The target was an AraC family transcriptional regulator from Enterobacterales, possibly a single domain of it.

Target sequence: MRRMFLRYTGKTPKEYYLDARLDLALSLLKQQGNSVGEVADTLNFFDSFHFSKAFKHKFGYAPSAVLKNTDQHPTDASPHN

Starting nanobody, numbered sequentially along the chain: QVQLVESGGGLVQAGGSLRLSCAASRSDIRVYLMGWYRQAPGKQRELVADIFDNGITYYADSVKGRFTIARDNAKNTAYLQMNSLKPEDTAVYYCNAIFLEGKVKKLWGQGTQVTVSS

Folding the sequences together gives this model.
């Protein structure tokens, strides 16, 4: 079964809900000084391990990689400036 | 400080309807996700329904087709319309909100009793 096609055309309600929570998680990790664990807990994931697995499956990289990219130069050049 | 103000619970006969409301005490904050969990005596708290600020919704299988969640983003208020109520819907219903106030935060309401008599 092709998971990419199911995501866009035939996702179950649970898959769609997971996708929405992971999109929010990415946004929170980019915009805030929140830890991976805080984001996982706040978005009601079972634990940070399950969160990180699901996140990496969707985006191709671990949540901690987002924190590295956003925290290295806090004088931010955000595209919304 | 942000608080959640809940209303709308009560006692109703099976087949009846109730409407729950949950309002954040400030309208000038971004609330990403609002929803309800419920807890019956001796059971764990379970998700009932969630709604994102972009309108995406989720429902537990046990309430699909009977419950409808909606929100008014301008008022940071969510509504849960509960139709065709059954005795197994009897629980305390807790509003949950995930919002931005400096950092991302999660808040629970005080709980609203819903009792469905047979």
């Amino acid at each position: 079964m092709r998971r990419m096609f199911l995501r866009y055309t035939g996702k179950t309600p649970k898959e769609y809900y997971l996708d929405a929570r992971l999109d929010l998680a990415l946004s929170l990790l980019k915009q805030q000084g929140n830890s991976v664990g805080e984001v996982a807990d706040t978005l009601n994931f079972f634990d940070s391990f399950h969160f990180s697995k699901a996140f990496k499956h969707k985006f191709g990289y671990a949540p901690s990689a987002v924190l590295k990219n956003t925290d290295q130069h806090p004088t931010d050049a955000s595209p919304h400036n | 400080q942000v608080q959640l103000v809940e209303s709308g619970g009560g006692l109703v006969q099976a087949g009846g309807s109730l409407r729950l409301s949950c309002a954040a005490s400030r309208s000038d904050i971004r609330v990403y996700l609002m929803g309800w969990y419920r807890q019956a005596p001796g059971k764990q708290r379970e998700l009932v329904a969630d709604i994102f600020d972009n309108g995406i919704t989720y429902y537990a299988d046990s309430v699909k087709g009977r419950f409808t969640i909606a929100r008014d983003n301008a008022k940071n208020t969510a509504y849960l319309q509960m139709n065709s109520l059954k005795p197994e819907d009897t629980a305390v219903y807790y509003c949950n909100a995930i919002f931005l106030e400096g950092k991302v935060k999660k808040l629970w309401g005080q709980g609203t009793q819903v009792t469905v008599s047979s």

The site was largely helical. At one end, the binder's CDR2 loop and framework L47 gathered around target Y17. At the other, CDR3 and framework Y37 met a more polar patch around target T42 and N44. Between them lay the hydrophobic target residues L24 and L28. Every structure and binding effect described here was predicted by computation, not measured.

## Trial 1: D50G, Y58R, I98L

Binder D50 had hydrogen-bonded to target Y17, Y58 had covered target P13, K14 and Y17, and I98 had touched target T42 and L43. The substitutions were predicted to be neutral for binding and were not kept. G50 lost the hydrogen bond, R58 approached the like charges of target K14 and R21, and L98 preserved its contacts. New packing of binder L33 and I56 against target Y17 may have compensated.

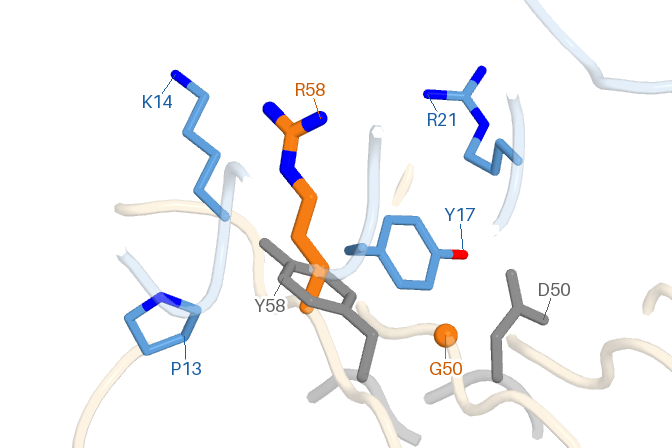
Y58R and D50G near target P13, K14, Y17 and R21, with old side chains gray, new ones orange and target residues blue. Here and below, any dashes link polar atoms that lie close in one sampled model; the text counts only contacts that most of the models share.

## Trial 2: Y32H, D53I, I56V

Binder Y32 had rested on target L24 and L28, and I56 on target Y16, while D53 had no steady partner. Computed affinity held steady, and the starting design stayed. H32 retained target L24, V56 retained target Y16, and binder L100 took up target L28, perhaps offsetting the smaller ring.

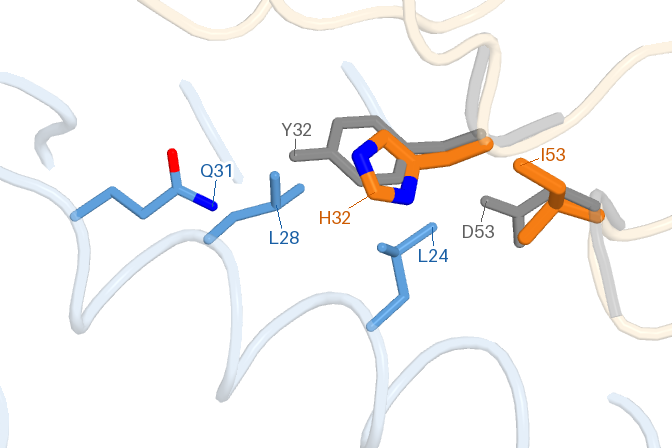
Y32H and D53I with target L24, L28 and Q31.

## Trial 3: Y32Q, L100I, V104I

Binder Y32 had touched target L24 and L28, V104 target L28 and T42, and L100 nothing consistently. This variant was predicted to bind more weakly than the running best. Q32 lost target L28, although I100 reached it and I104 added a backbone hydrogen bond to target N34. These contacts did not readily explain the decline.

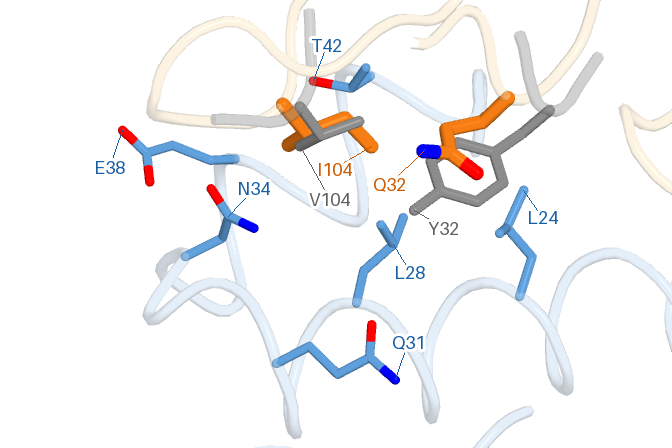
V104I and Y32Q with target L24, L28, N34 and T42.

## Trial 4: F52D, Y58W, G102V

Binder F52 had nestled among target Y17, A20, R21 and L24, Y58 had covered target P13, K14 and Y17, and G102 had grazed target Q32. The set was a heavy loser in predicted binding. No reliable complex emerged. Placing a carboxylate in a largely nonpolar hollow was a plausible cause, though not an isolated one.

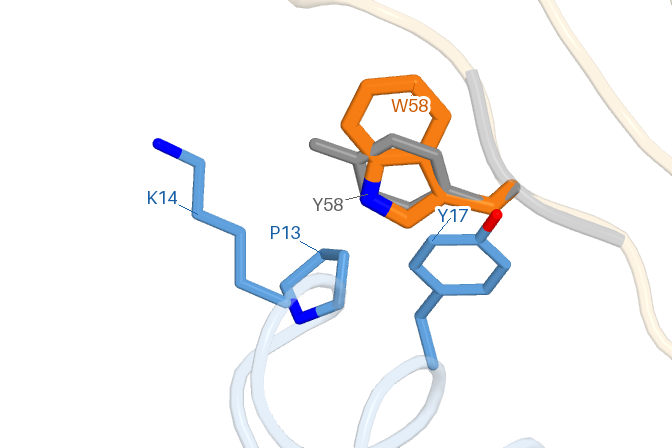
Y58W laid onto the earlier pose, with target P13, K14 and Y17.

## Trial 5: F52W, I98L, K105S

Binder F52 had filled that same hollow, I98 had met target T42 and L43, and K105 had brushed target T42. Modelled recognition was far poorer than in the running best, and the binder could not be placed with confidence. Since I98L had been tolerated in trial 1, suspicion fell on the bulky tryptophan, without clearing K105S.

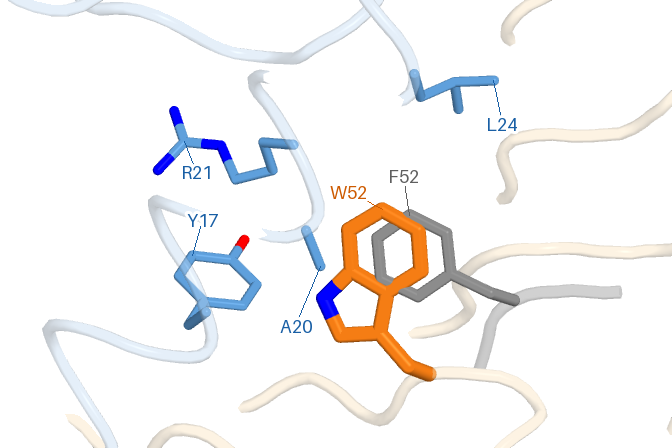
F52W with target Y17, A20, R21 and L24.

## Trial 6: I56V, K103P, V104I

Binder I56 had contacted target Y16, K103 had grazed target N34, and V104 had spanned target L28 and T42. The computed effect on binding was unfavorable. V56 kept its partner, while P103 and the I104 backbone engaged target Q31. Position 104 lost target T42 and binder Y58 lost target P13, possibly because proline reshaped CDR3 and disturbed the fit.

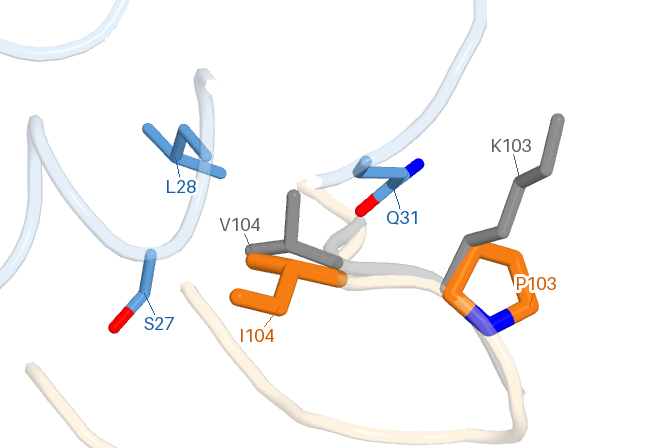
V104I and K103P with target S27, L28 and Q31, the old binder laid onto the new pose.

## Trial 7: Y58V, I98V, G102N

Binder Y58 had covered target P13, K14 and Y17, I98 had met target T42 and L43, and G102 had skimmed target Q32. Predicted affinity declined. V58 retained only target Y17, V98 only target T42, and N102 added nothing. The valines were probably too short to cover these surfaces.

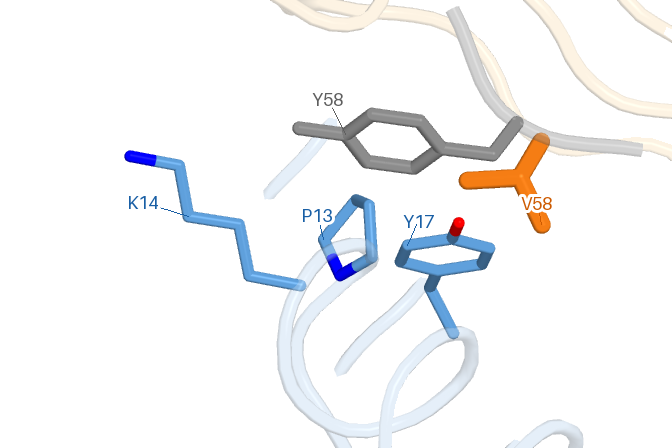
Y58V with target P13, K14 and Y17.

## Trial 8: E101F, G102R, K106N

Binder E101 had lacked steady contacts, and G102 had skimmed target Q32. K106 had lain across target T42, hydrogen-bonding to target N44 and the D41 backbone. This variant was predicted to bind more strongly than the running best and replaced it.

N106 kept the bond to target N44 and bonded to the target T42 backbone, while F101 and R102 made no steady contact. A short amide may have been cheaper to immobilize than a flexible lysine, although changes in loop charge or shape could also have contributed.

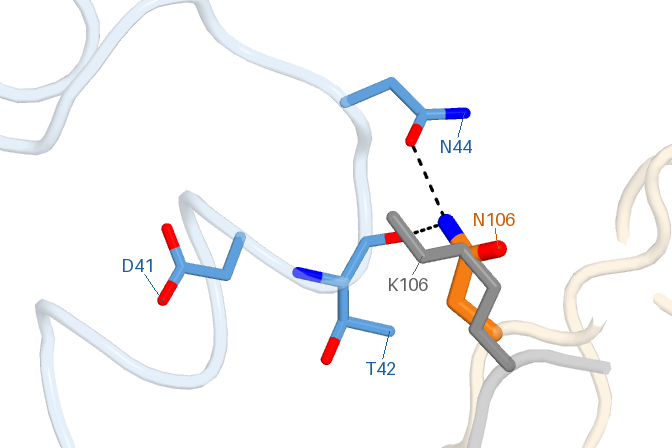
K106N with target D41, T42 and N44.

## Trial 9: Y32N, V104Y, N106H

Binder Y32 had touched target L24, V104 had touched target L28 and T42, and N106 had bonded to target T42 and N44. The combination was a predicted winner for binding and became the running best.

The pose shifted. Y104 spread over target L24, S27, L28 and Q31, bonding to the last through its backbone, while binder L33 and F52 joined N32 on target L24. H106 merely leaned on target T42, and binder positions 37, 96 and 106 lost their bonds to target N44. Broader packing apparently outweighed the polar losses.

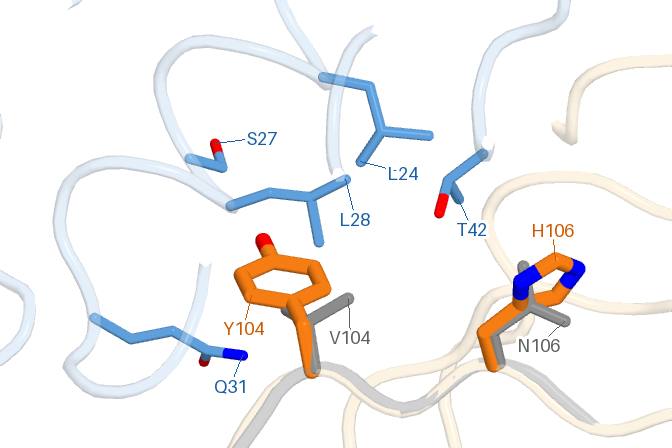
V104Y and N106H with target L24, S27, L28, Q31 and T42, the old binder laid onto the new pose.

## Trial 10: F99Y, L100I, H106N

Binder F99 and L100 had lacked steady partners, and H106 had leaned on target T42. Modelled recognition was much poorer than in the running best. N106 regained its bonds to target T42 and N44, Y99 stayed out of steady contact, and I100 grazed target Q31. The contacts did not explain the loss.

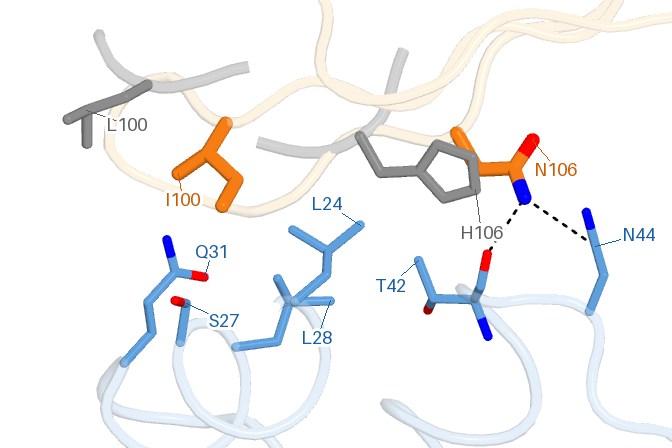
H106N and L100I with target L28, Q31, T42 and N44.

## Trial 11: D50I, I56V, Y58V

All three original residues had contacted target Y17, D50 with a hydrogen bond, and I56 had also reached target Y16. The predicted effect was strongly unfavorable for binding. No dependable pose was found, perhaps because several supports for one target ring were altered together.

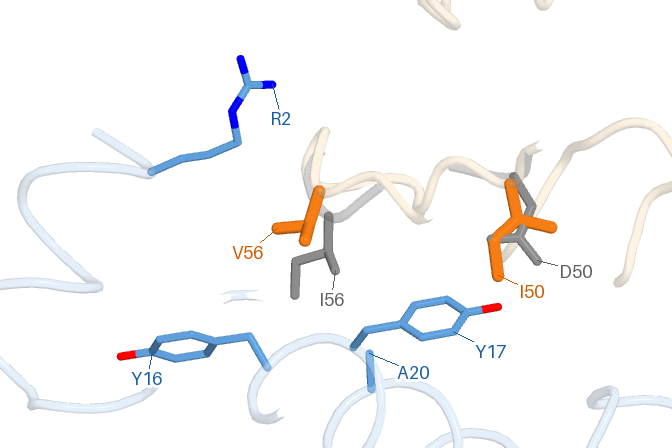
I56V and D50I laid onto the earlier pose, with target Y16, Y17 and A20.

## Trial 12: F52I, I98M, K103N

Binder F52 had occupied the hollow beside target Y17, I98 had met target L24 and T42, and K103 had brushed target Q31. Computed affinity fell sharply, leaving the pose uncertain. A branched isoleucine may have been a poor replacement for the flat ring, although the other substitutions could have shared the blame.

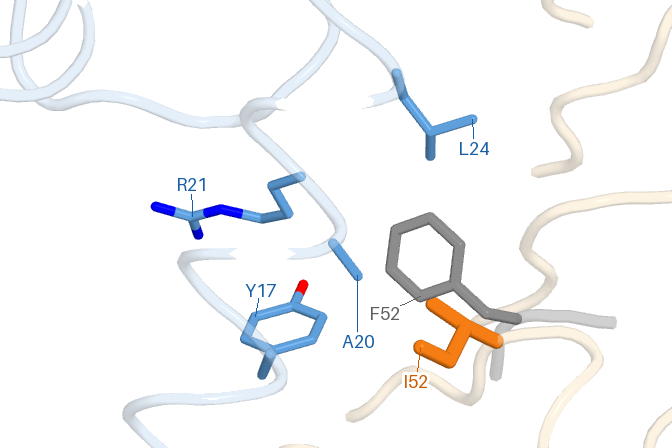
F52I with target Y17, A20, R21 and L24.

## Trial 13: V31I, N32Y, H106K

Binder N32 had touched target L24, H106 target T42, and V31 nothing steadily. This variant was expected to bind far more weakly than the running best. Y32 and K106 kept those partners and I31 found none, but the pose shifted. Binder L33 and I98 left target L24, which may have outweighed gains such as binder Y37 bonding again to target N44.

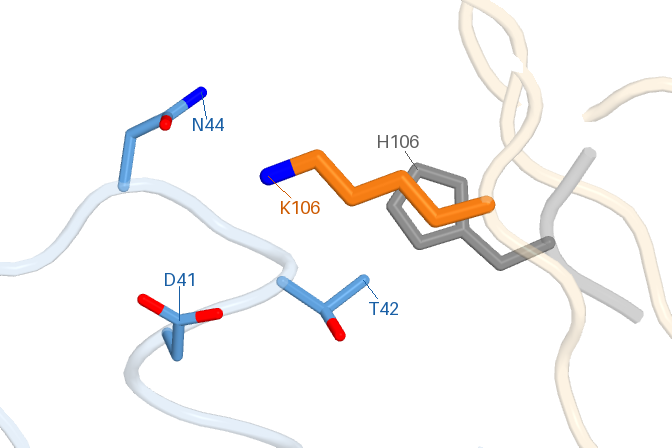
H106K with target D41, T42 and N44.

## Trial 14: D50S, G55S, I56F

Binder D50 had bonded to target Y17, I56 had lain against target Y16 and Y17, and G55 had no steady contact. The set lost badly in predicted binding and gave no trustworthy complex. Crowding by phenylalanine, loss of the glycine's flexibility and a weakened hydrogen bond were all possible causes.

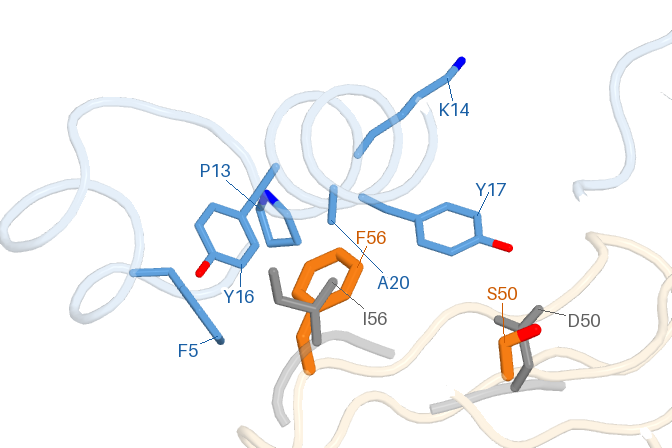
I56F and D50S with target P13, Y16, Y17 and A20.

## Trial 15: L33F, D50P, I56V

Binder L33 had met target L24, D50 had bonded to target Y17, and I56 had touched target Y16 and Y17. Computed recognition was far poorer than in the running best, with no reliable placement. Proline, which lacks a backbone amide hydrogen, may have disrupted the strand leading into CDR2.

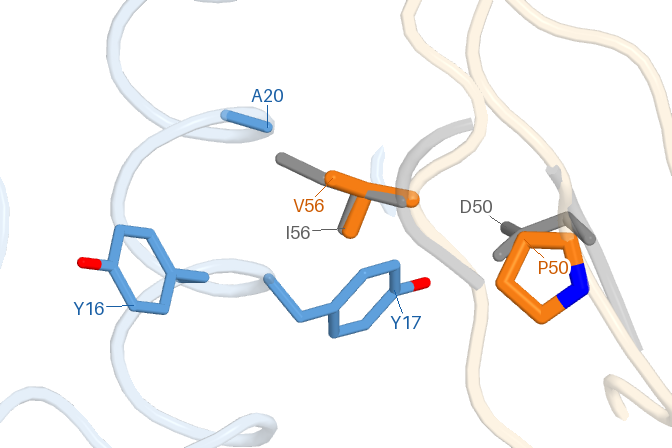
I56V and D50P laid onto the earlier pose, with target Y16, Y17 and A20.

## Trial 16: L33P, I98V, Y104S

All three original residues had touched target L24. Binder I98 had also reached target T42, and Y104 target S27, L28 and Q31. The modelled effect on binding was highly unfavorable. In a different pose, P33 only grazed target L24, V98 retained target T42, and S104 touched target L28 and bonded to target N34. Lost hydrophobic cover or strain from proline may have been responsible.

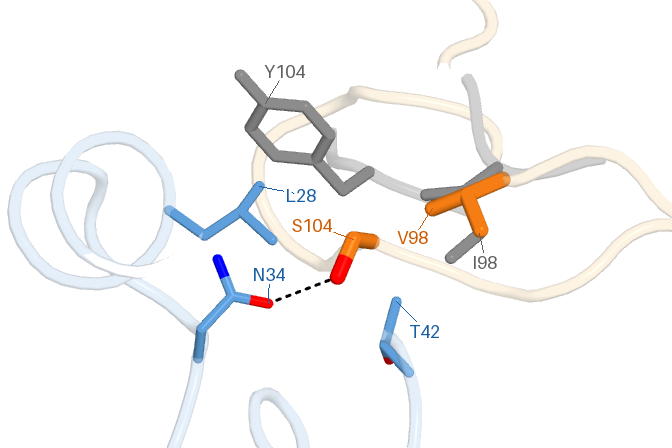
Y104S and I98V with target L28, N34 and T42, the old binder laid onto the new pose.

## Trial 17: L33V, Y104Q, H106N

Binder L33 had contacted target L24, Y104 target L24, S27, L28 and Q31, and H106 target T42. Predicted affinity improved, and the substitutions were kept.

As the pose shifted, V33 only brushed target L24 and Q104 made no steady contact. N106 bonded to target N44 and the T42 backbone, binder Y37 regained its bond to target N44, and binder L47 and Y58 recovered target Y17 and P13, respectively. Restored contacts at both ends probably repaid the loss of the tyrosine.

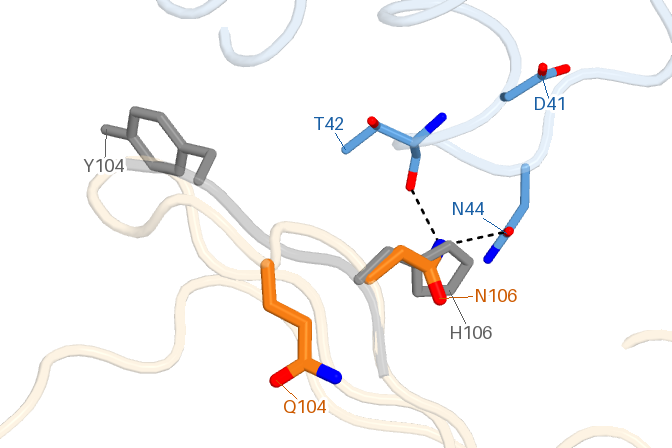
Y104Q and H106N with target D41, T42 and N44, the old binder laid onto the new pose.

## The resulting design

The best design overall came from trial 17 and carried Y32N, L33V, E101F, G102R, V104Q and K106N. It was predicted to bind far better than the start, with moderate confidence in its interface.

Final sequence: QVQLVESGGGLVQAGGSLRLSCAASRSDIRVNVMGWYRQAPGKQRELVADIFDNGITYYADSVKGRFTIARDNAKNTAYLQMNSLKPEDTAVYYCNAIFLFRKQKNLWGQGTQVTVSS

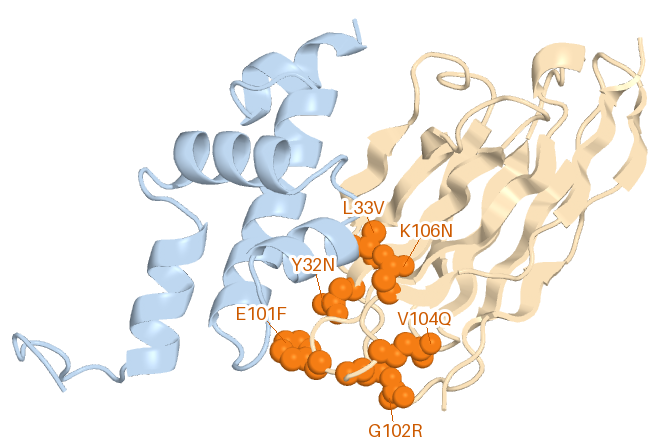
The final complex, with the target pale blue, the binder pale orange and side chains differing from the start as orange spheres.

## What the target asked of a binder

The predictions favored phenylalanine at binder position 52, set among target Y17, A20, R21 and L24. It was supported by aliphatic L47 and I56, aromatic Y58 and hydrogen-bonding D50. At the other end they favored a full-sized aliphatic residue at 98 against target T42 and L43, with polar binder residues Y37, N96 and N106 bonding to target N44. Cover for target L24 and L28 could come from different positions: binder Y104 in one pose, and L100 in the final one, where K105 also met target L28 and Q31.

The predictions argued against replacing binder F52, placing valine at 58 or 98, or introducing proline at 33, 50 or 103, although each was tested only alongside other substitutions. Added hydrogen bonds were no guarantee, since N106 accompanied both predicted gains and a large predicted loss.